# Mutations in a nanobody directed at an archaeal DUF5658 domain-containing protein

The target was a DUF5658 domain-containing protein from Archaea.

Target sequence: MRIPGNIEGIAYRLVAVGIALDHLSTRIGLLNPLIREFNPFTVNLAQNSLWPPFDAFMLSVAIAIPALFIRKTRLDGRKVMLLFPLIFGAARLGAALHNFALIILWA

Starting nanobody (the binder, numbered sequentially): QVQLVESGGGSVQPGGSLRLSCVVSGYTPSISAVGWFRQVPGKGLEWVSGIDVKSGITYYADSVKGRFTISQDNAKNTVYLQMNSLKPEDTAMYYCAASDAPYGHLVLFAYWGKGTQVTVSS

Computed backbone of the complex, before any changes:
């Protein structure tokens, strides 16, 4: 089965949008004092003002490594490197949708 | 129906200690988080501490970190808040609250106790 030619662009947009919306929905949700963040990784990073810089690094890596690997090698199946931005982006978008649903249902 | 009952409040001098208890009953297998909030009359609710009851991971507000310790005893369905080095600004009504939201995301504390008063004054 062939991977569509534009899947690379879709993968990168998914991870970028997923991360951005996760940050936005978290900031909006935390305006309600009855809503708290119980993801220990995120809480530790946020307490040290490191969550946005960490995710900027992760976004950069999620794009740069697959893009470089795809362009610099001729290995069959090299586009499998896109699984990381696809899966990570989908997970972050899912977290954002959960957060927005919580915000809306509380309202 | 989930019910939360706080106890252990009282009056203490600055620098003293108190231990609050929160007994959780009802459909407790669905409860994923328990936390403590406090309220000074005329001010808004302030989150104090929380515990993920499945993983045991604990969370603290900056204002209490290092002085307060949250813990649990699953055999008694009880969550404790050990409050050390108490200050007059810790004076408030303390509420136990619980959430049934999934682990790893924002949680909403939807179940509440009636509160227990903590007073720190000389």
């Amino acid at each position: 089965m062939r991977i569509p030619g534009n899947i690379e662009g879709i993968a990168y947009r998914l991870v970028a949008v997923g991360i951005a919306l996760d940050h936005l929905s978290t900031r909006i949700g935390l305006l309600n004092p009855l809503i708290r963040e119980f993801n220990p990784f995120t809480v530790n990073l946020a307490q040290n003002s490191l969550w946005p810089p960490f995710d900027a690094f992760m976004l950069s890596v999620a794009i740069a490594i697959p893009a470089l690997f795809i362009r610099k090698t001729r290995l069959d199946g090299r586009k499998v490197m896109l699984l990381f931005p696809l899966i990570f982006g989908a997970a972050r978008l899912g977290a954002a949708l959960h957060n927005f649903a919580l915000i809306i249902l509380w309202a | 129906q989930v019910q939360l009952v706080e106890s252990g409040g009282g009056s203490v001098q600055p620098g003293g200690s108190l231990r609050l208890s929160c007994v959780v009953s009802g459909y407790t297998p669905s409860i994923s988080a328990v936390g403590w909030f406090r309220q000074v009359p005329g001010k808004g609710l302030e989150w104090v501490s929380g515990i993920d009851v499945k993983s045991g991971i604990t969370y603290y507000a900056d204002s209490v970190k290092g002085r307060f310790t949250i813990s649990q005893d699953n055999a008694k369905n009880t969550v404790y808040l050990q409050m050390n080095s108490l200050k007059p600004e810790d004076t408030a009504m303390y509420y136990c609250a619980a959430s049934d939201a999934p682990y790893g995301h924002l949680v909403l504390f939807a179940y509440w106790g009636k509160g227990t008063q903590v007073t720190v004054s000389s």

All structures were computer-generated, and every effect on binding was predicted from them rather than measured.

## CDR2 and the flanks of CDR3

The first variant combined Y59→F in the binder's CDR2 with L108→I in CDR3. Y59 had rested against target F38, P40 and V43 and hydrogen-bonded to the F38 backbone, while L108 lay among target L34, I35, L102 and W106. With both mutations in place, predicted binding rose, and this became the running best. The new side chains kept the same nonpolar partners, although the hydrogen bond disappeared. A better hydrophobic fit at either site could have been responsible.

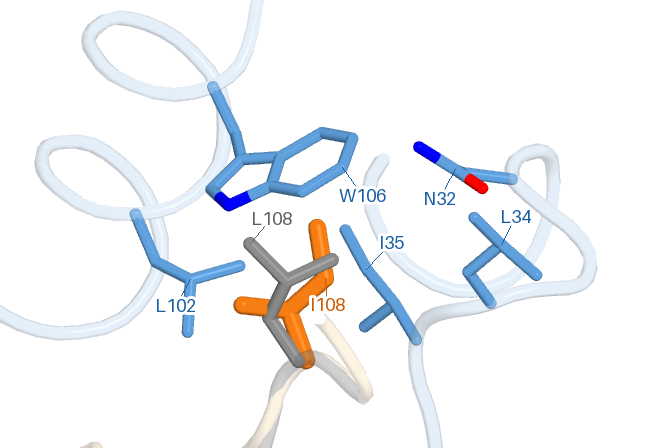
L108→I near target L34, I35, L102 and W106, with the old side chain gray, the new one orange and target residues blue. The close-ups each come from a single predicted structure, whose polar contacts are dashed; some don't hold up in repeat predictions, and the text doesn't count them.

A101→T changed a CDR3 residue that had no consistent contact with the target. This variant was predicted to be a stronger binder than the running best and replaced it. T101 grazed target H98 and L102, and binder framework residue F37 gained contact with target R36. The β-branched threonine may have settled the loop, since its own contacts seemed too light to explain the gain.

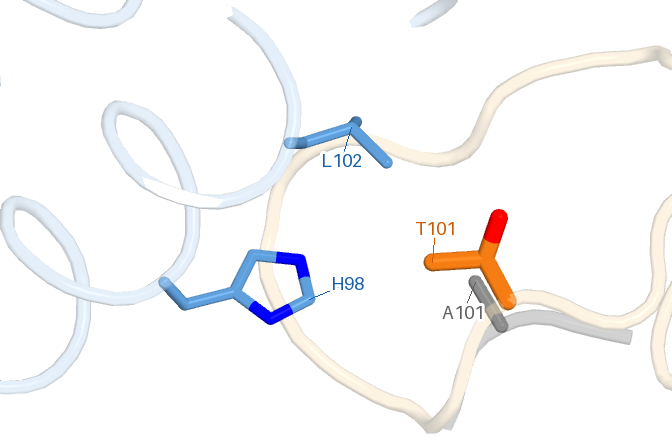
A101→T beside target H98 and L102.

I108→Q put an amide where isoleucine had nestled among target L34, I35, L102 and W106. The variant lost affinity in the model and was set aside. Q108 still met L102 and formed a hydrogen bond to W106, but no longer touched L34 or I35. That bond probably could not compensate for poorer filling of a hydrophobic site.

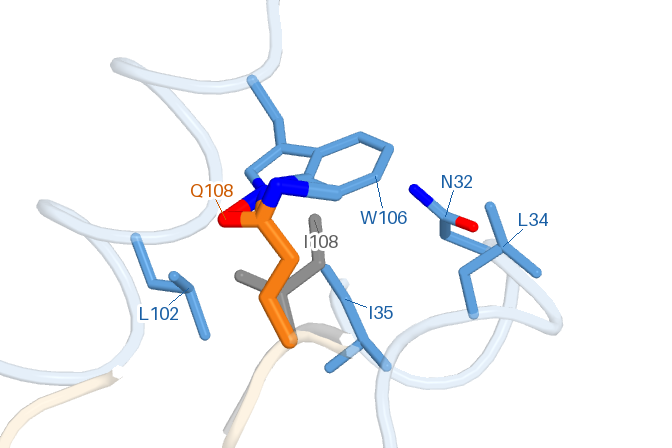
I108→Q among target L34, I35, L102 and W106.

F59→Y was paired with T101→Y. The phenylalanine had covered target F38, P40 and V43, and the threonine had brushed target H98 and L102. Per the model, binding moved sharply downward from the running best. Y59 recovered its hydrogen bond to the F38 backbone and Y101 pressed against H98 and L102, but binder F37 lost target R36. The added contacts hardly explained the drop, and neither tyrosine could be blamed alone.

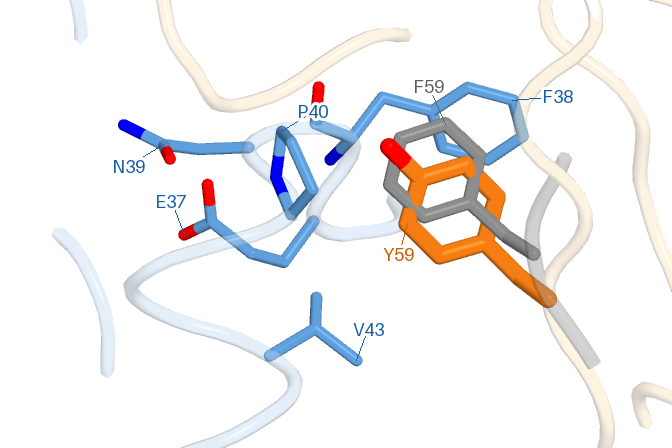
F59→Y near target F38, P40 and V43.

## The CDR3 core and the surroundings of target F38

P102→L and L106→F were introduced together in CDR3. Binder P102 had only skimmed target H98, whereas L106 sat among target T26, G29, L30, I35, E37 and N99, its backbone hydrogen-bonded to H98 and N99. With these mutations in place, predicted binding fell steeply. No reliable binding geometry emerged. The ring may have been too large for the leucine's pocket, or losing the proline may have loosened the loop.

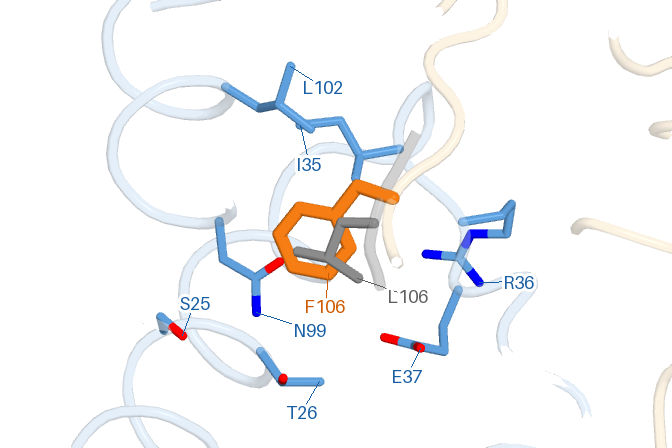
L106→F near target T26, I35, E37 and N99.

The next variant carried G50→D in CDR2 and F109→M in CDR3. G50 had been marginally in contact with target F38; F109 had leaned on target R36 and F38 and made a main-chain hydrogen bond with L34. It was predicted to be a much weaker binder than the running best, and the model could not place it with confidence. Crowding a carboxylate against F38 and removing a flat aromatic surface were both plausible causes.

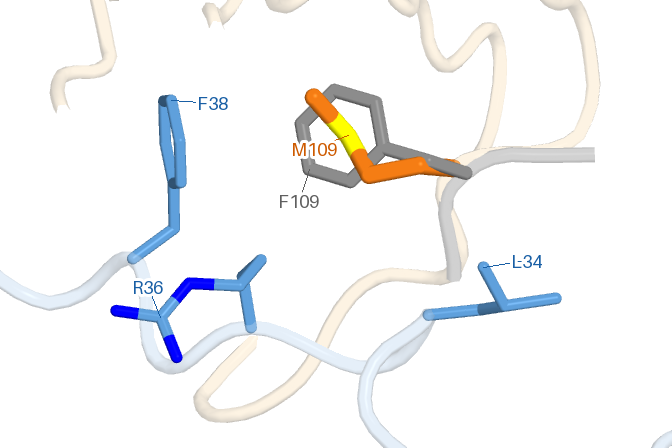
F109→M near target L34, R36 and F38.

F59→L replaced the binder ring lying over target F38, P40 and V43. The variant lost predicted affinity. L59 reached F38 and V43 but not P40, and binder W47 lost contact with F38. Hydrophobicity alone apparently did not suffice, perhaps because this patch suited a broad, flat side chain.

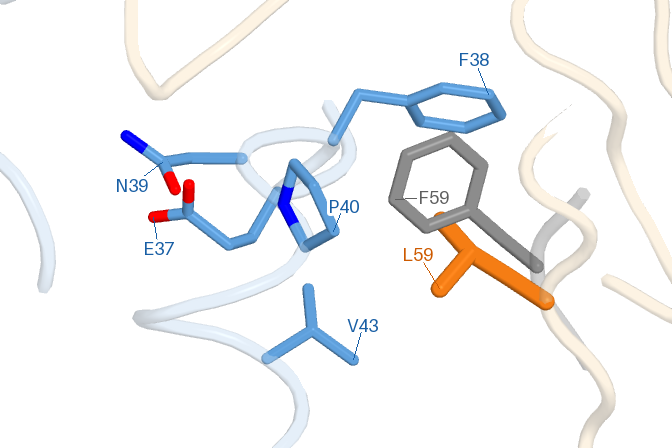
F59→L beside target F38, P40 and V43.

D52→V accompanied F109→W. Binder D52 had just reached target F38, while F109 lay against target R36 and F38 with its backbone bonded to L34. Per the model, binding moved far below the running best. The arrangement of the complex was uncertain, leaving no contacts to interpret. The indole may have been too bulky, although the loss of the CDR2 aspartate could also have mattered.

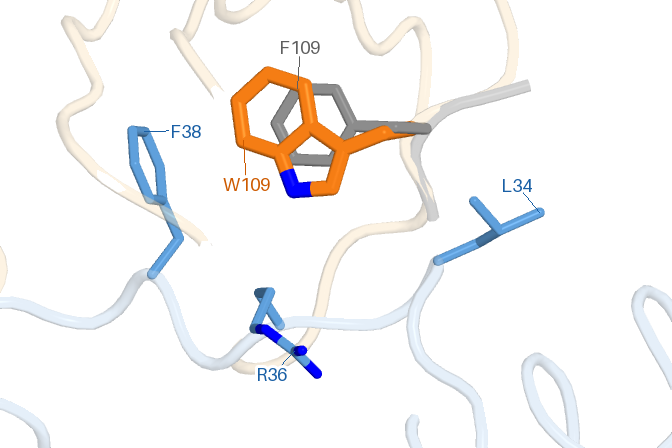
F109→W near target L34, R36 and F38.

L106→W enlarged the binder leucine enclosed by target T26, G29, L30, I35, E37 and N99. With this mutation in place, predicted binding fell markedly. The model found no convincing docked structure. Because the mutation stood alone, it suggested that the pocket had no room for so large a ring, consistent with the earlier phenylalanine variant.

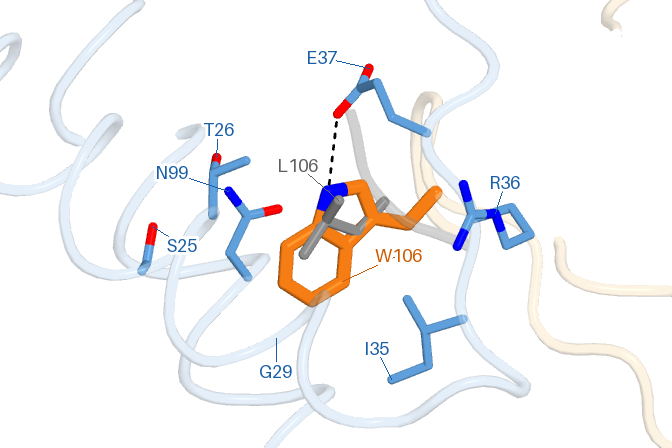
L106→W near target T26, G29, I35, E37 and N99.

## CDR1 and the strand-pairing segment of CDR3

S32→Y in CDR1 was combined with A110→K in CDR3. S32 had made no persistent target contact, and A110 had touched target W106. This variant was predicted to bind more strongly than the running best and was carried forward. Y32 likewise formed no lasting contact, while K110 lay against W106. Lysine's long aliphatic stem may have covered the indole better, but the list of partners was unchanged and an indirect effect of Y32 remained possible.

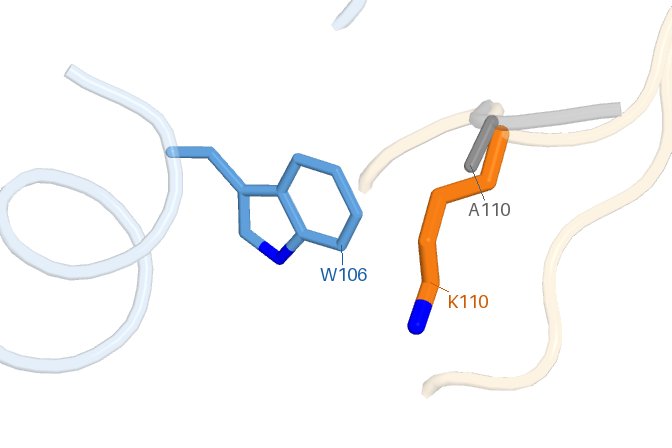
A110→K beside target W106.

H105→V altered a binder residue that by then touched target N39 and A95, hydrogen-bonded to N39 and shared a main-chain hydrogen bond with F38. The variant lost affinity in the prediction. V105 kept the main-chain bond and met A95 and H98, but gave up N39. The site appeared to benefit from an imidazole's combination of polarity and packing surface.

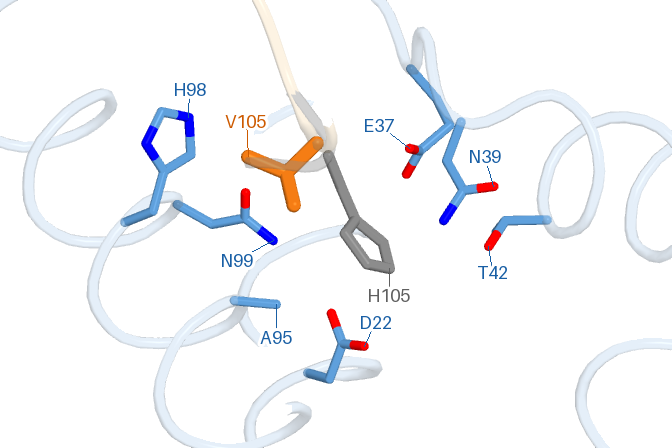
H105→V near target N39, A95 and H98.

V107→A shortened a binder side chain that had rested on target F38, at a position whose backbone paired with target R36. Per the model, binding moved neither appreciably up nor down, and valine was retained. A107 preserved the backbone pairing but lost F38, and binder D62 lost its hydrogen bond to target Q47. The main chain thus seemed to supply most of this position's contribution.

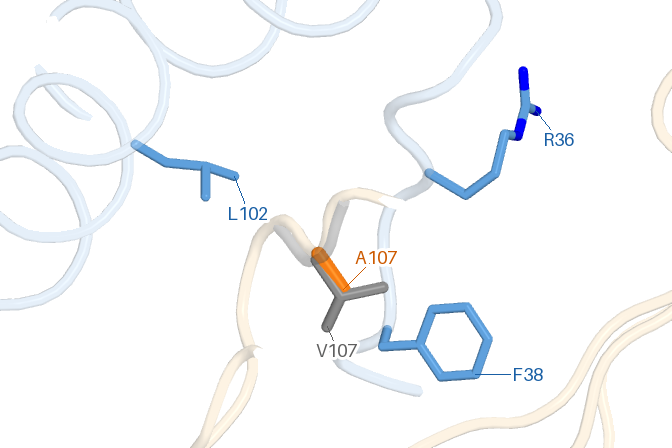
V107→A beside target R36 and F38.

L106→S and V107→M changed both the leucine filling the pocket around target T26, L30 and I35 and the valine next to target R36 and F38. With the pair in place, predicted binding fell sharply. S106 hydrogen-bonded to target E37 and N99 but lost the leucine's packing, whereas M107 kept the valine's contacts. Binder W47, H105 and I108 also parted from target F38, A95 and L102, respectively. An underfilled pocket was the likeliest cause, though methionine was not tested separately.

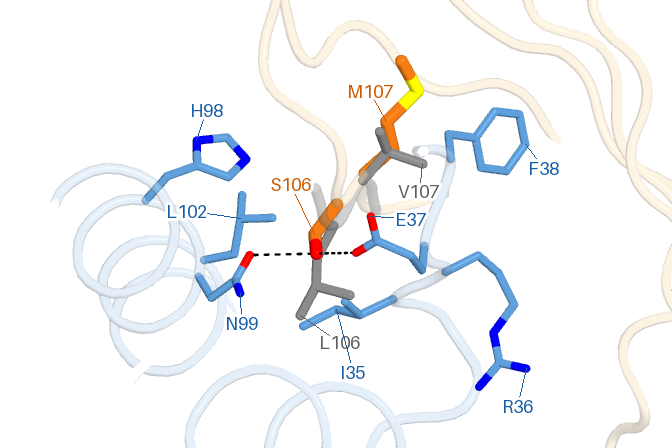
L106→S and V107→M near target I35, R36, E37, F38 and N99.

A33→V in CDR1 came with H105→N. Binder A33 had touched target F38, and H105 had engaged target F38, N39 and A95. This variant was modelled as a weaker binder than the running best. V33 still met F38, and N105 kept the hydrogen bonds to F38 and N39 but no longer lay against N39 or A95. Hydrogen bonding without the ring may have been insufficient, or valine may have crowded F38.

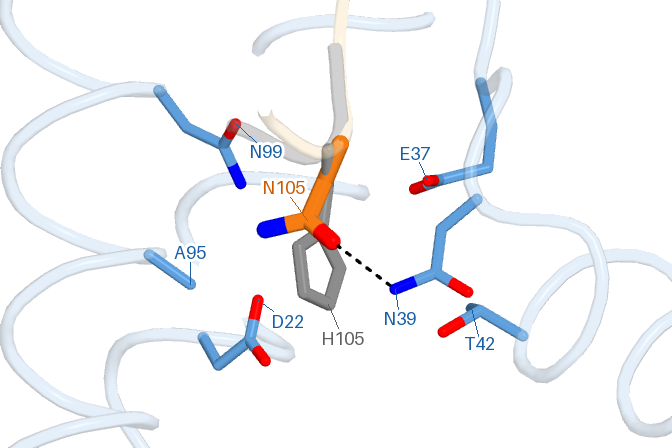
H105→N near target N39 and A95.

D52→E and I108→F modified the binder aspartate at the edge of target F38 and the isoleucine amid target L34, I35, L102 and W106. The variant lost computed affinity. Both new residues kept their predecessors' partners. However, binder H105 left target A95 and gained hydrogen bonds to D22, E37 and N99, while the L106 backbone lost its bond to N99. The larger ring may have displaced CDR3, although a role for E52 was not excluded.

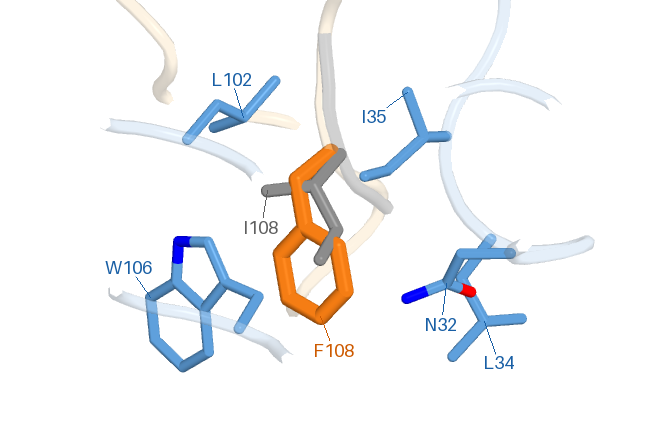
I108→F among target L34, I35, L102 and W106.

## The target's F38–V43 patch and adjacent CDR3 residues

F59→E and G104→D placed acids where the binder's phenylalanine had covered target F38, P40 and V43 and its glycine had grazed target H98. Per the model, binding moved steeply downward from the running best. E59 retained only V43 of those partners and hydrogen-bonded to target Q47, while D104 lay at the margin of target E37 and N39. Binder F37, W47 and Y60 lost contacts with target R36, F38 and Q47, respectively. Charge on a nonpolar patch and repulsion from E37 could each have contributed.

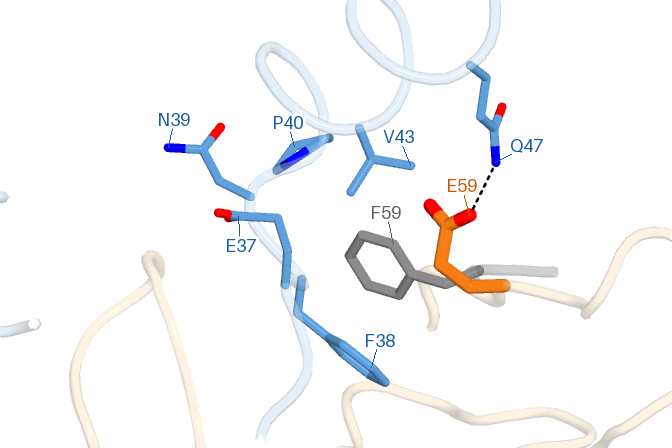
F59→E near target F38, P40, V43 and Q47.

F59→I was combined with G104→T, again removing the ring over target F38, P40 and V43 and the glycine near target H98. With these mutations in place, predicted binding fell. I59 touched F38 and V43 but missed P40, and T104 only brushed target N39. The result resembled that for leucine at position 59, though replacing a flexible glycine may also have strained CDR3.

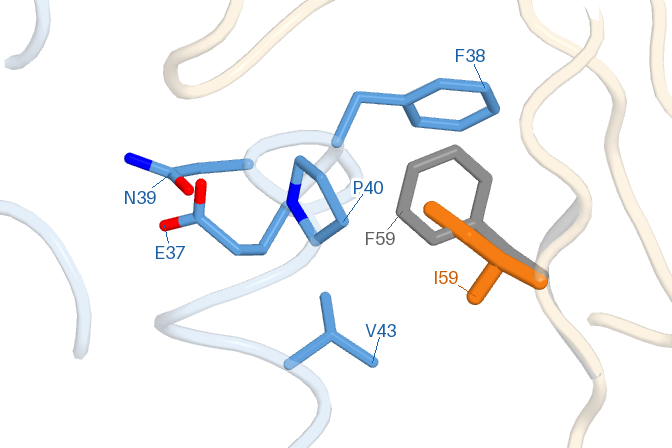
F59→I beside target F38, P40 and V43.

F59→I was also paired with V107→F. Binder F59 had spanned target F38, P40 and V43, and V107 had adjoined F38 while backbone-bonded to R36. The variant was predicted to be a far weaker binder than the running best. Both replacements kept those contacts, so merely reaching P40 was not enough. Elsewhere, binder D62, H105 and L106 lost contact with target Q47 or A95 or a backbone bond to N99, respectively. Extra bulk at position 107 may have shifted the loop, compounding the loss of the ring at 59.

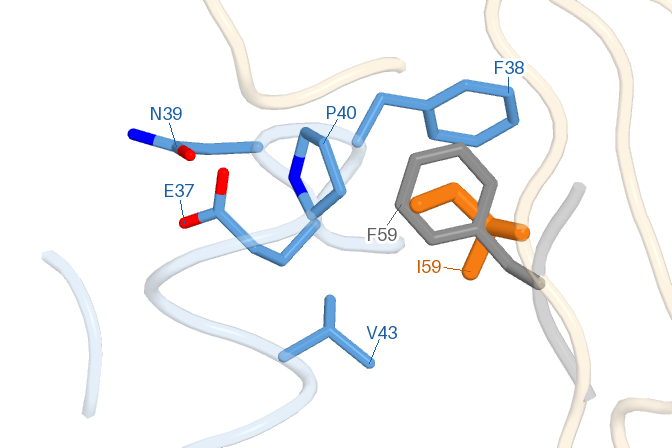
F59→I, from the variant also carrying V107→F, near target F38, P40 and V43.

## The resulting interface

The best design overall carried S32→Y, Y59→F, A101→T, L108→I and A110→K. Its predicted binding was far better than that of the starting nanobody, and its interface was modelled with moderate confidence.

Final sequence: QVQLVESGGGSVQPGGSLRLSCVVSGYTPSIYAVGWFRQVPGKGLEWVSGIDVKSGITFYADSVKGRFTISQDNAKNTVYLQMNSLKPEDTAMYYCAASDTPYGHLVIFKYWGKGTQVTVSS

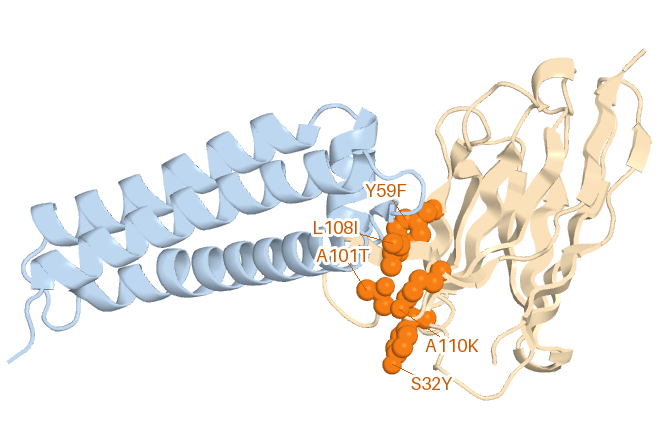
The final complex, with the target pale blue, the binder pale orange and side chains that differ from the start as orange spheres.

The predictions favored a binder whose CDR3 backbone, at positions 105, 107 and 109, paired with target F38, R36 and L34, with closely fitting side chains along it. Binder position 106 did best with leucine in the pocket near target T26, L30 and I35, and position 108 with isoleucine between target L34, I35, L102 and W106. Phenylalanine was preferred at 59, over target F38, P40 and V43, and at 109, against R36 and F38. Histidine suited 105, and valine or alanine sufficed at 107. At the periphery, T101 helped, as did Y32 and K110 taken together.

The predictions argued against tryptophan at 106, glutamine at 108, leucine at 59 and valine at 105. Less certainly, because the mutations came in pairs, they disfavored aromatic rings at 107 and 108, other substitutions at 106 and 109, and new acidic residues near target E37 and F38. Variants that traded nonpolar packing for hydrogen bonds consistently fared worse in the model.